The target is a dirigent protein from Pentapetalae, a large group of flowering plants. Its site is a surface of strands and loops, addressed here by a minibinder of 64 residues in three helices.

Target sequence: MAHHIPCKLLFLCLTFFTTTQTQAHFAEESLEICEIKTPQQTTKLHFYFHDIPNGKNPTAVIIARPANLKTVGFGTLVMIDDPLTEGPETSSKLVGRAQGMYGEAGLDSSDQQDVSSLLMTITLSFTQEKFNGSSISILGRYRVSDEQREMPIVGGTGVFRLARGYALAKTYKYDPKTGVAVSEYNVFVLH

Starting binder: NEEFETLVELAIEVLEDDDADIEEEVYKLLTAASYIMHNPGPTKEDKKVIRELKKLLYEKYDSL

Modelled complex:
Amino acid sequence: MAHHIPCKLLFLCLTFFTTTQTQAHFAEESLEICEIKTPQQTTKLHFYFHDIPNGKNPTAVIIARPANLKTVGFGTLVMIDDPLTEGPETSSKLVGRAQGMYGEAGLDSSDQQDVSSLLMTITLSFTQEKFNGSSISILGRYRVSDEQREMPIVGGTGVFRLARGYALAKTYKYDPKTGVAVSEYNVFVLH
Amino acid sequence: NEEFETLVELAIEVLEDDDADIEEEVYKLLTAASYIMHNPGPTKEDKKVIRELKKLLYEKYDSL
């Protein structure tokens, strides 16, 4: 009878451990000692990030607003597909795209430094030769009023699998008429 | 600095406008002031002006 269990749970534990190696299941664990990761390297990436919310071909669009439709502020979400370029001009060589969202996450309006406190959740996807098809994921706070903003790298794909590191962003140019922002990025990747 | 002069011009225009439909423009200029504060170009005196404009824009925004 397939349901006869010896009189002790101890025998069931032994049977369980001896069969886990041969059983198909959704997970397989190993010590990873035999899969020694190659020595980590540090890559520095430098590019200009263009956020274009208005004009003929905007790259940033508001997808959610706070309940007060007349007010742009806390709780506003913006979807982006922003070009990354080698130099600061939009005509400069394209090196990738930043895709994802940012949102207004600063509630304290009495603090002028937090009026534009953003949550950035974006993927940096690259098109340069050896980085083509690879990406870096960033999730971090972006305070517009800071001279330099630091955001962590939370992962990556392709050559950047298991990546960590940080991105430093500085405003290069902001056009108050159009809202176009150009930021200089220095990204330090441990992968 | 063209970006600074443009900010000042737009901010004065908005600050003098009593139309409630300008709420998004006031918020946009608060954002612009924050960005331009850290651009290359503005002098220490320009930054004082930007800080004062932010205060006035914030007060106007809060009143809408």
């Amino acid at each position: 009878m397939a349901h006869h269990i010896p009189c002790k749970l101890l025998f069931l534990c032994l049977t369980f451990f001896t069969t886990t190696q041969t059983q198909a299941h959704f997970a397989e664990e190993s010590l990873e000692i035999c899969e020694i990761k190659t020595p980590q390297q540090t890559t520095k990436l430098h590019f200009y990030f263009h956020d274009i919310p208005n004009g003929k071909n905007p790259t940033a669009v508001i997808i959610a607003r706070p309940a007060n439709l007349k007010t742009v502020g806390f709780g506003t979400l913006v979807m982006i597909d922003d070009p990354l370029t080698e130099g600061p001009e939009t005509s400069s060589k394209l090196v990738g795209r930043a895709q994802g969202m940012y949102g207004e996450a600063g509630l304290d309006s009495s603090d002028q430094q937090d009026v534009s406190s953003l949550l950035m959740t974006i993927t940096l996807s690259f098109t340069q030769e050896k980085f083509n098809g690879s990406s870096i994921s960033i999730l971090g706070r972006y305070r517009v009023s800071d001279e330099q903003r630091e955001m962590p790298i939370v992962g990556g794909t392709g050559v950047f699998r298991l990546a960590r590191g940080y991105a430093l962003a500085k405003t290069y140019k902001y056009d108050p008429k159009t809202g176009v922002a150009v930021s200089e990025y220095n990204v330090f990747v441990l992968h | 600095n063209e970006e600074f002069e443009t900010l000042v011009e737009l901010a004065i225009e908005v600050l003098e406008d009593d139309d409630a439909d300008i709420e998004e423009e006031v918020y946009k200029l608060l954002t612009a002031a924050s960005y331009i504060m850290h651009n290359p170009g503005p002098t220490k005196e320009d930054k004082k002006v930007i800080r004062e404009l932010k205060k006035l824009l914030y007060e106007k925004y809060d009143s809408l």

All structures and changes in binding described here come from computation, not experiment. Substitutions are always in the binder, and each round is compared with the current lead, the best design up to that point.

## Round 1

What follows from T6->D, Y27->H and Y58->K together? T6 rests on the target's P176 and K177, Y27 touches its V72 and G73 and hydrogen-bonds to E104, and Y58 bonds to its S109 backbone.

The variant comes out far ahead in the prediction and becomes the current lead. D6 forms a salt bridge with target K177, despite the like-charged D175 nearby. H27 keeps V72 and G73, K58 grazes target S110, and binder P40 now meets target Y172. The new charge pair may help, but the three effects cannot be separated.

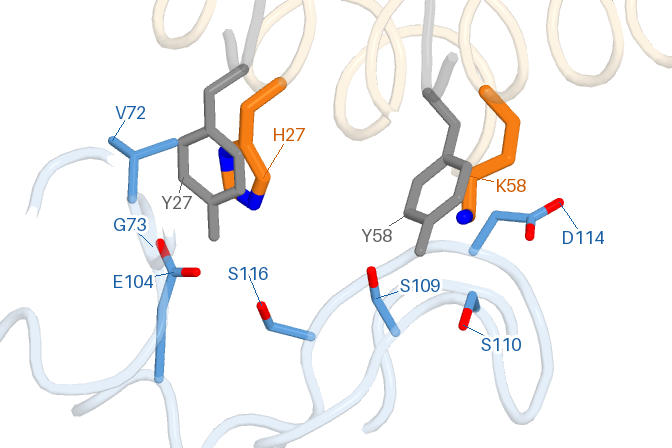
Y27->H and Y58->K, with old side chains gray, new ones orange, and target residues including V72, E104 and S109 blue. Each close-up shows one of several predicted models, with close polar atoms joined by dashes; the text follows the consensus of the predictions, so the two can differ.

## Round 2

D6 pairs with target K177, and E24 with target R65. How do D6->S and E24->Y fare?

They give a far poorer predicted binder, with no reliable placement on the target. Removing two salt bridges at once is a plausible cause.

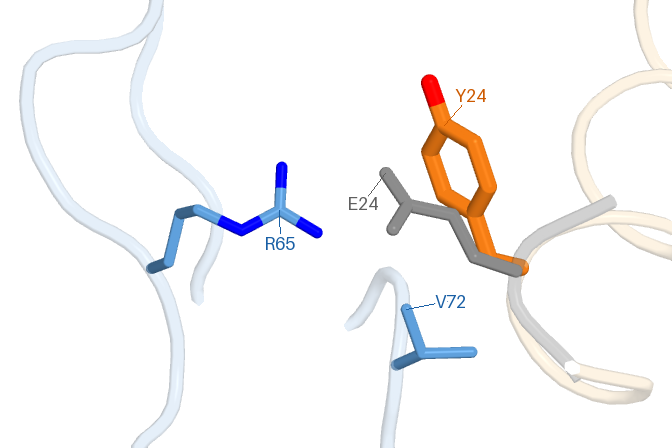
E24->Y overlaid on the earlier pose, beside target R65 and V72.

## Round 3

What about E3->F with K54->I? E3 pairs with target K173 and touches P176, while K54 hydrogen-bonds to the target's Q113 backbone.

This pair falls far behind in the prediction. F3 lies along target K173 through P176, and I54 meets target Q112. Either ring bulk or lost polar bonds could be responsible.

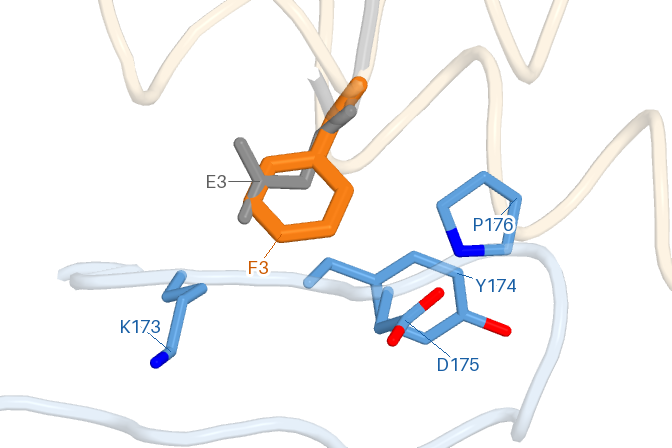
E3->F beside target K173, Y174, D175 and P176.

## Round 4

S34 sits against the target's V115, V144 and S145. What does S34->H do?

It comes out far behind in the prediction, and no dependable complex emerges. An imidazole ring probably needs more room than this serine's niche offers.

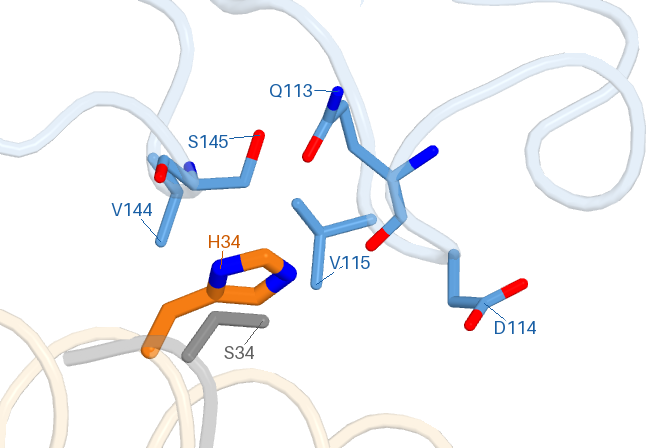
S34->H overlaid on the earlier pose, near target V115, V144 and S145.

## Round 5

What happens with E3->F alone, replacing the salt-bridge partner of target K173?

The result is a much poorer predicted binder whose position is uncertain. Phenylalanine is therefore costly by itself, whether through added bulk or missing charge.

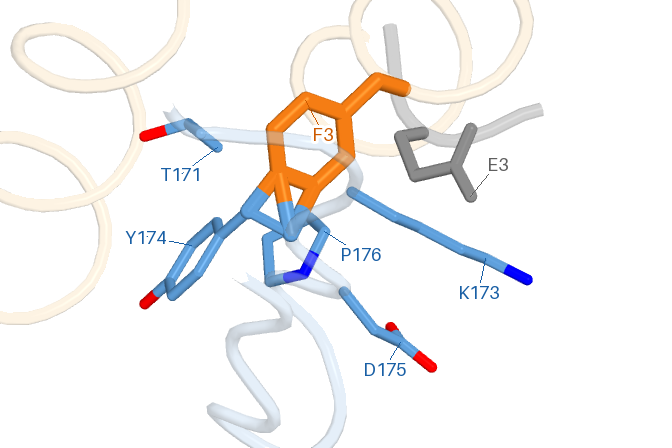
E3->F near target T171 and K173 through P176.

## Round 6

D6 pairs with target K177, I36 lies on target Y174 and P176, and L64 makes a backbone hydrogen bond with target K70. Where do D6->Q, I36->K and L64->E leave the design?

It lands far behind in the prediction, without a settled binding mode. Placing lysine's charge against two rings may be costly, though the other substitutions could contribute.

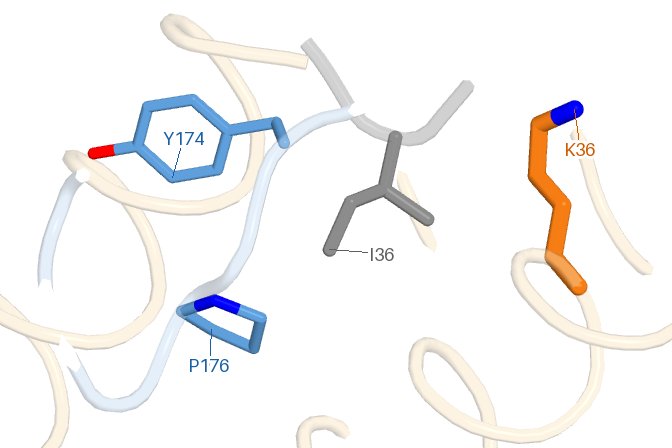
I36->K overlaid on the earlier pose, against target Y174 and P176.

## Round 7

How do I22->L, E23->L and K54->I combine? I22 has no lasting partner, E23 pairs with target K70, and K54 bonds to the target's Q113 backbone.

They make a poorer predicted binder. L23 reaches target V72, but neither L22 nor I54 holds a contact. The new packing may not repay two lost polar interactions.

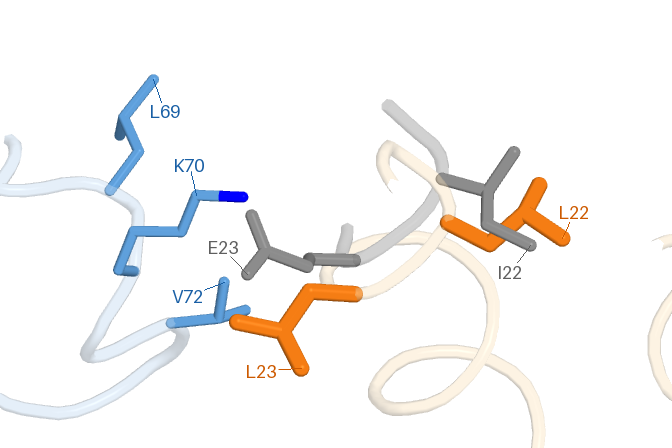
E23->L and I22->L with target L69, K70 and V72.

## Round 8

L10 leans on target P176 and K177. What comes of making it aromatic with L10->F?

The design drops far behind in the prediction and cannot be placed with confidence. The larger ring may fit awkwardly in this version of the binder.

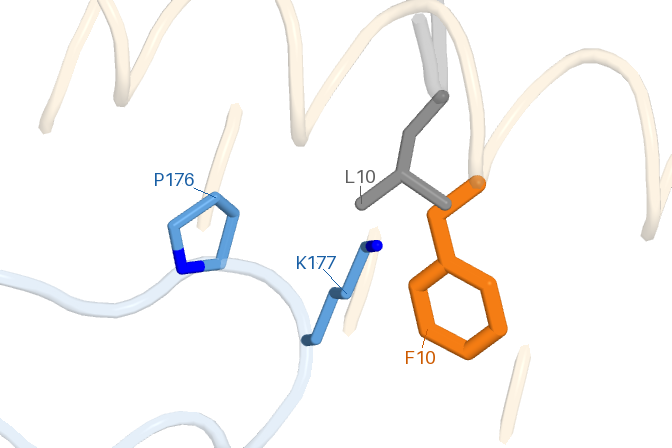
L10->F beside target P176 and K177.

## Round 9

What if E23->L accompanies N39->M? E23 has its salt bridge to target K70, while N39 only skims target T171 through Y174.

This is a better predicted binder, and both substitutions enter the current lead. M39 settles against target T171 and K173, while L23 brushes target L69 and K70. Methionine's flexible, nonpolar reach plausibly helps, although it is not tested alone.

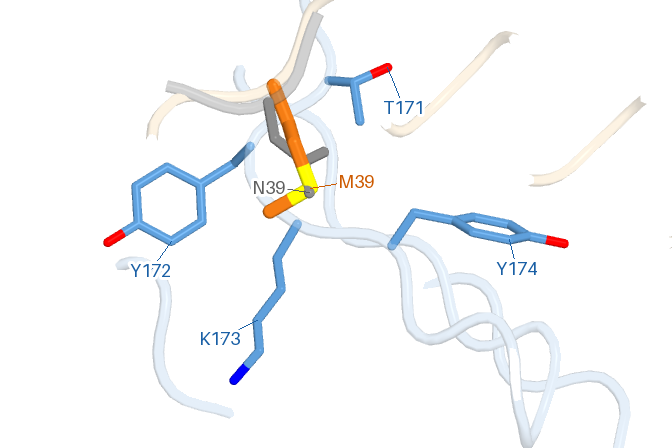
N39->M alongside target T171, Y172, K173 and Y174.

## Round 10

P40, in a binder loop, rests on target Y172. How does P40->H turn out?

The prediction puts it far behind. H40 finds no regular partner, the binder shifts, and E3 loses its bridge to target K173. Proline's rigidity may hold this loop in place.

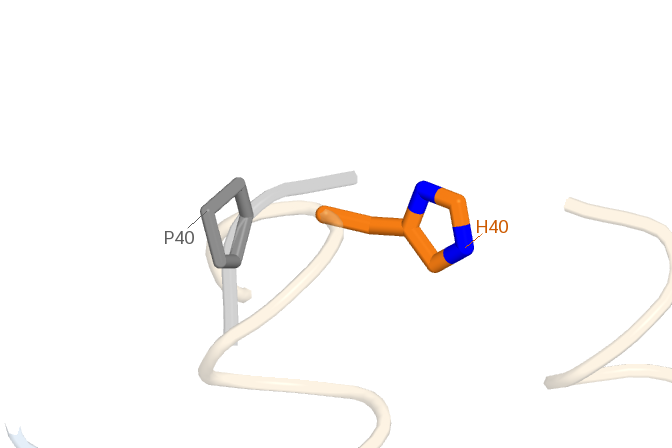
P40->H, with the old binder overlaid on the new pose.

## Round 11

What do I36->V and Y61->R bring? I36 covers target Y174 and P176, and Y61 hydrogen-bonds to target D108.

Together they yield a far poorer predicted binder. R61 gains a salt bridge to D108, but V36 scarcely reaches its two partners. The charge pair perhaps cannot compensate for thinner hydrophobic packing.

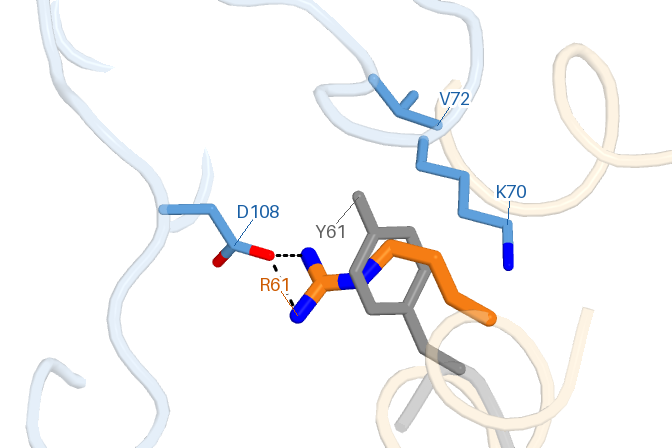
Y61->R near target K70, V72 and D108.

## Round 12

T31 lightly touches the target's V115, V144 and Y174. Does T31->V matter?

It comes out ahead in the prediction and joins the current lead. V31 keeps those light contacts and grazes target S116, so contacts explain little. Exchanging a hydroxyl for a methyl probably suits these largely nonpolar surroundings.

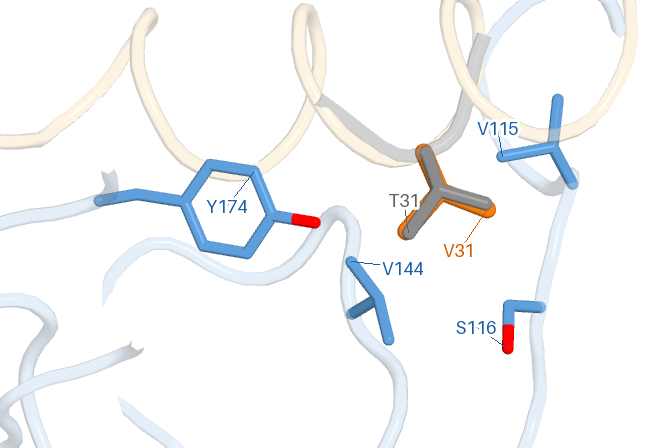
T31->V among target V115, S116, V144 and Y174.

## Round 13

L10 still meets target P176 and K177, and L23 now rests on target V72. What is the effect of L10->F with L23->Y?

The prediction is about level, so the current lead stays. F10 keeps leucine's partners, and Y23 lies against target K70. Given round 8, phenylalanine's cost seems to depend on the rest of the binder, in a way the contacts leave unexplained.

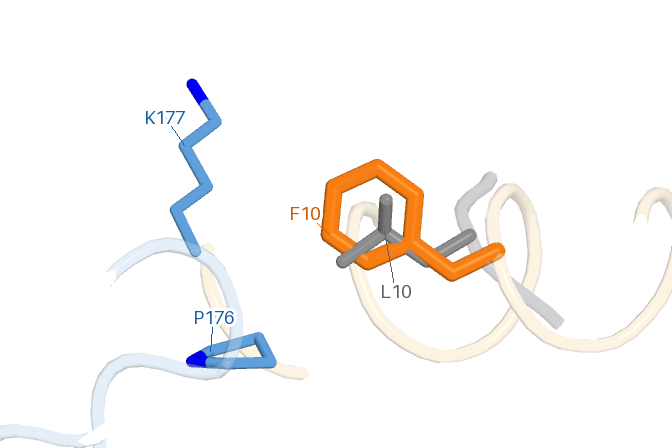
L10->F against target P176 and K177.

## Round 14

How does the design respond to L30->M and P40->I, where L30 touches target V115 and P40 touches target Y172?

It becomes a far poorer predicted binder and shifts position. M30 meets target S116, while I40 has no stable contact. The resemblance to round 10 suggests the lost proline matters, without clearing M30.

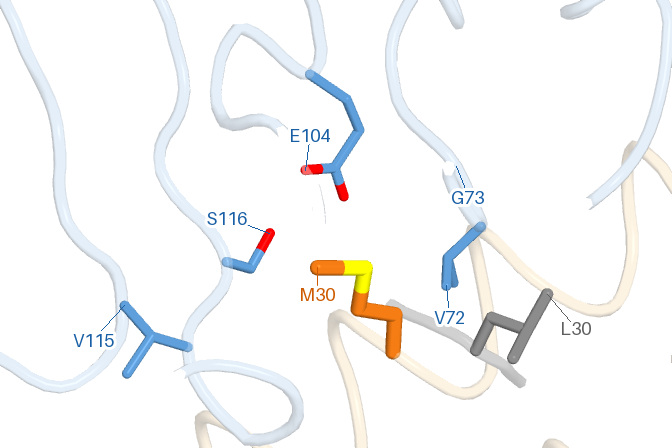
L30->M near target V115 and S116, with the old binder overlaid on the new pose.

## Round 15

E3 pairs with target K173, and A32 sits against target Y174 and P176. What do E3->W and A32->M produce?

The variant finishes far behind in the prediction, lacking any trustworthy arrangement on the target. Both side chains grow, so crowding at either is possible.

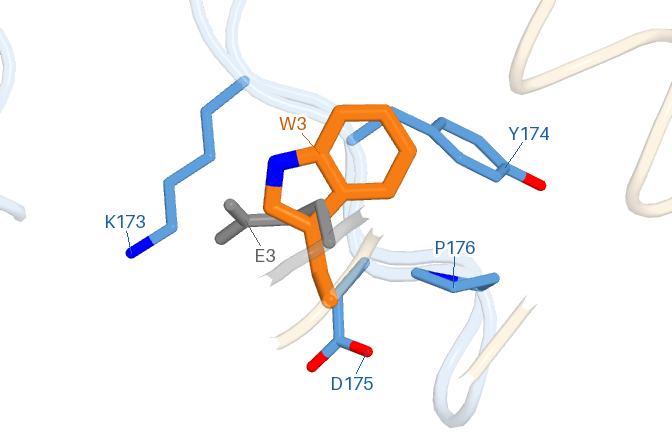
E3->W overlaid on the earlier pose, beside target K173 through P176.

## Round 16

And Y35->G with Y61->F? Y35 lies among target V144, T171 and Y174, whereas Y61 now only brushes target K70, V72 and S109.

A much poorer predicted binder results. G35 retains only faint contact, and F61 has none that persists. Glycine is the likelier cause, since it removes a packed ring and tends to destabilize helices.

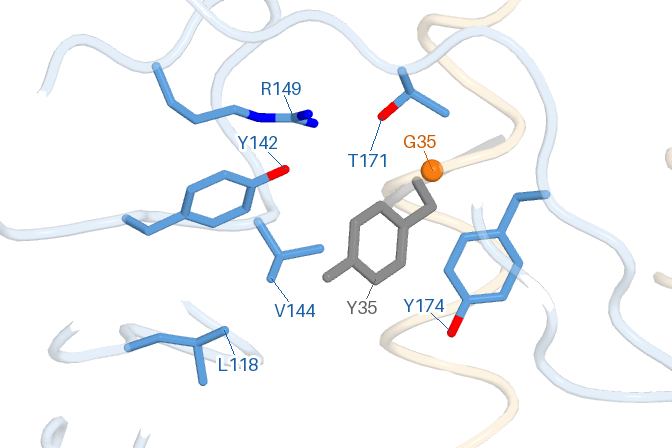
Y35->G amid target residues including V144, T171 and Y174.

## Round 17

A32 presents a single methyl group to target Y174 and P176. What does A32->L change?

It sends the design far behind in the prediction, with no convincing docked structure. The helix probably approaches too closely here to admit leucine.

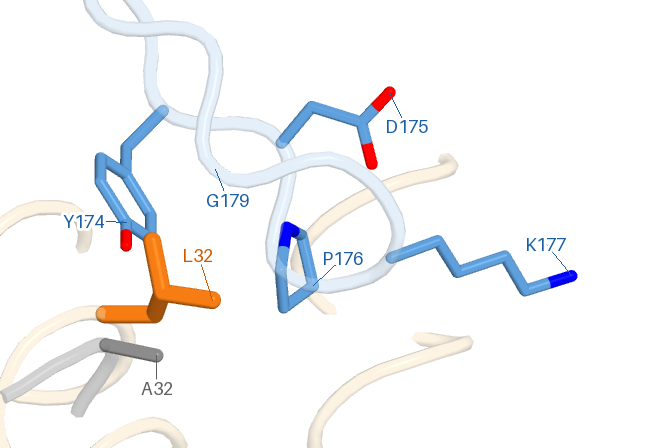
A32->L overlaid on the earlier pose, near target Y174 and P176.

## Round 18

E3 touches target P176 and forms a salt bridge with K173. How does E3->S compare?

It comes out roughly even in the prediction and is not carried forward. S3 hydrogen-bonds to the target's Y174 backbone. The salt bridge thus looks replaceable, suggesting that the aromatic variants suffer from bulk or lost polarity.

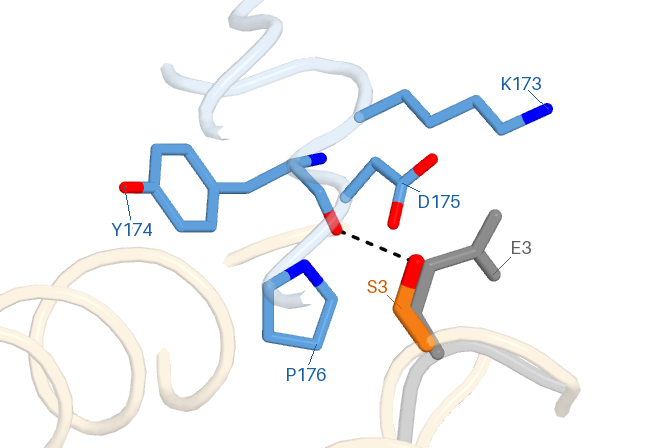
E3->S beside target K173, Y174, D175 and P176.

## What the predictions favor

The best design overall carries T6->D, E23->L, Y27->H, T31->V, N39->M and Y58->K. It is a far better predicted binder than the start, with a confidently modelled interface.

Final binder: NEEFEDLVELAIEVLEDDDADILEEVHKLLVAASYIMHMPGPTKEDKKVIRELKKLLKEKYDSL

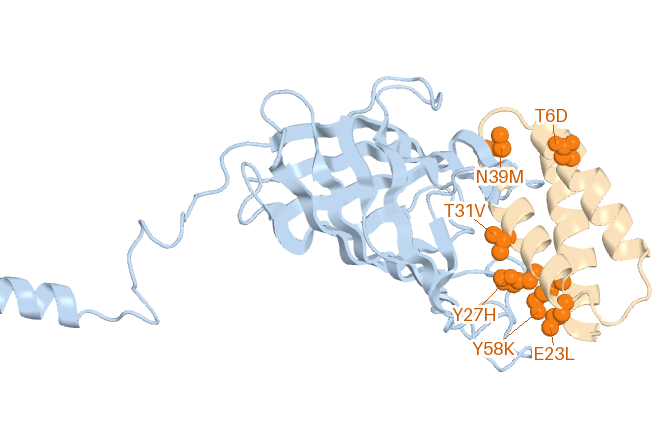
The final complex, with the target pale blue, the binder pale orange, and side chains that differ from the start as orange spheres.

The predictions favor close nonpolar packing around the target's V144 and its stretch from T171 to P176. In the binder, that means small side chains at 32 and 34, valine at 31 and proline at 40. Combined substitutions also point, less firmly, to tyrosine at 35, isoleucine at 36 and methionine at 39.

Along the first helix, they favor glutamate or serine at 3, probably an acid at 6 facing target K177, and leucine as the safer choice at 10. Binder L23, E24 and H27 extend the interface around target V72.

They disfavor aromatic rings at 3, added bulk at 32 or 34, and replacing P40. Stripping the ring from 35, or shortening or charging 36, also looks risky.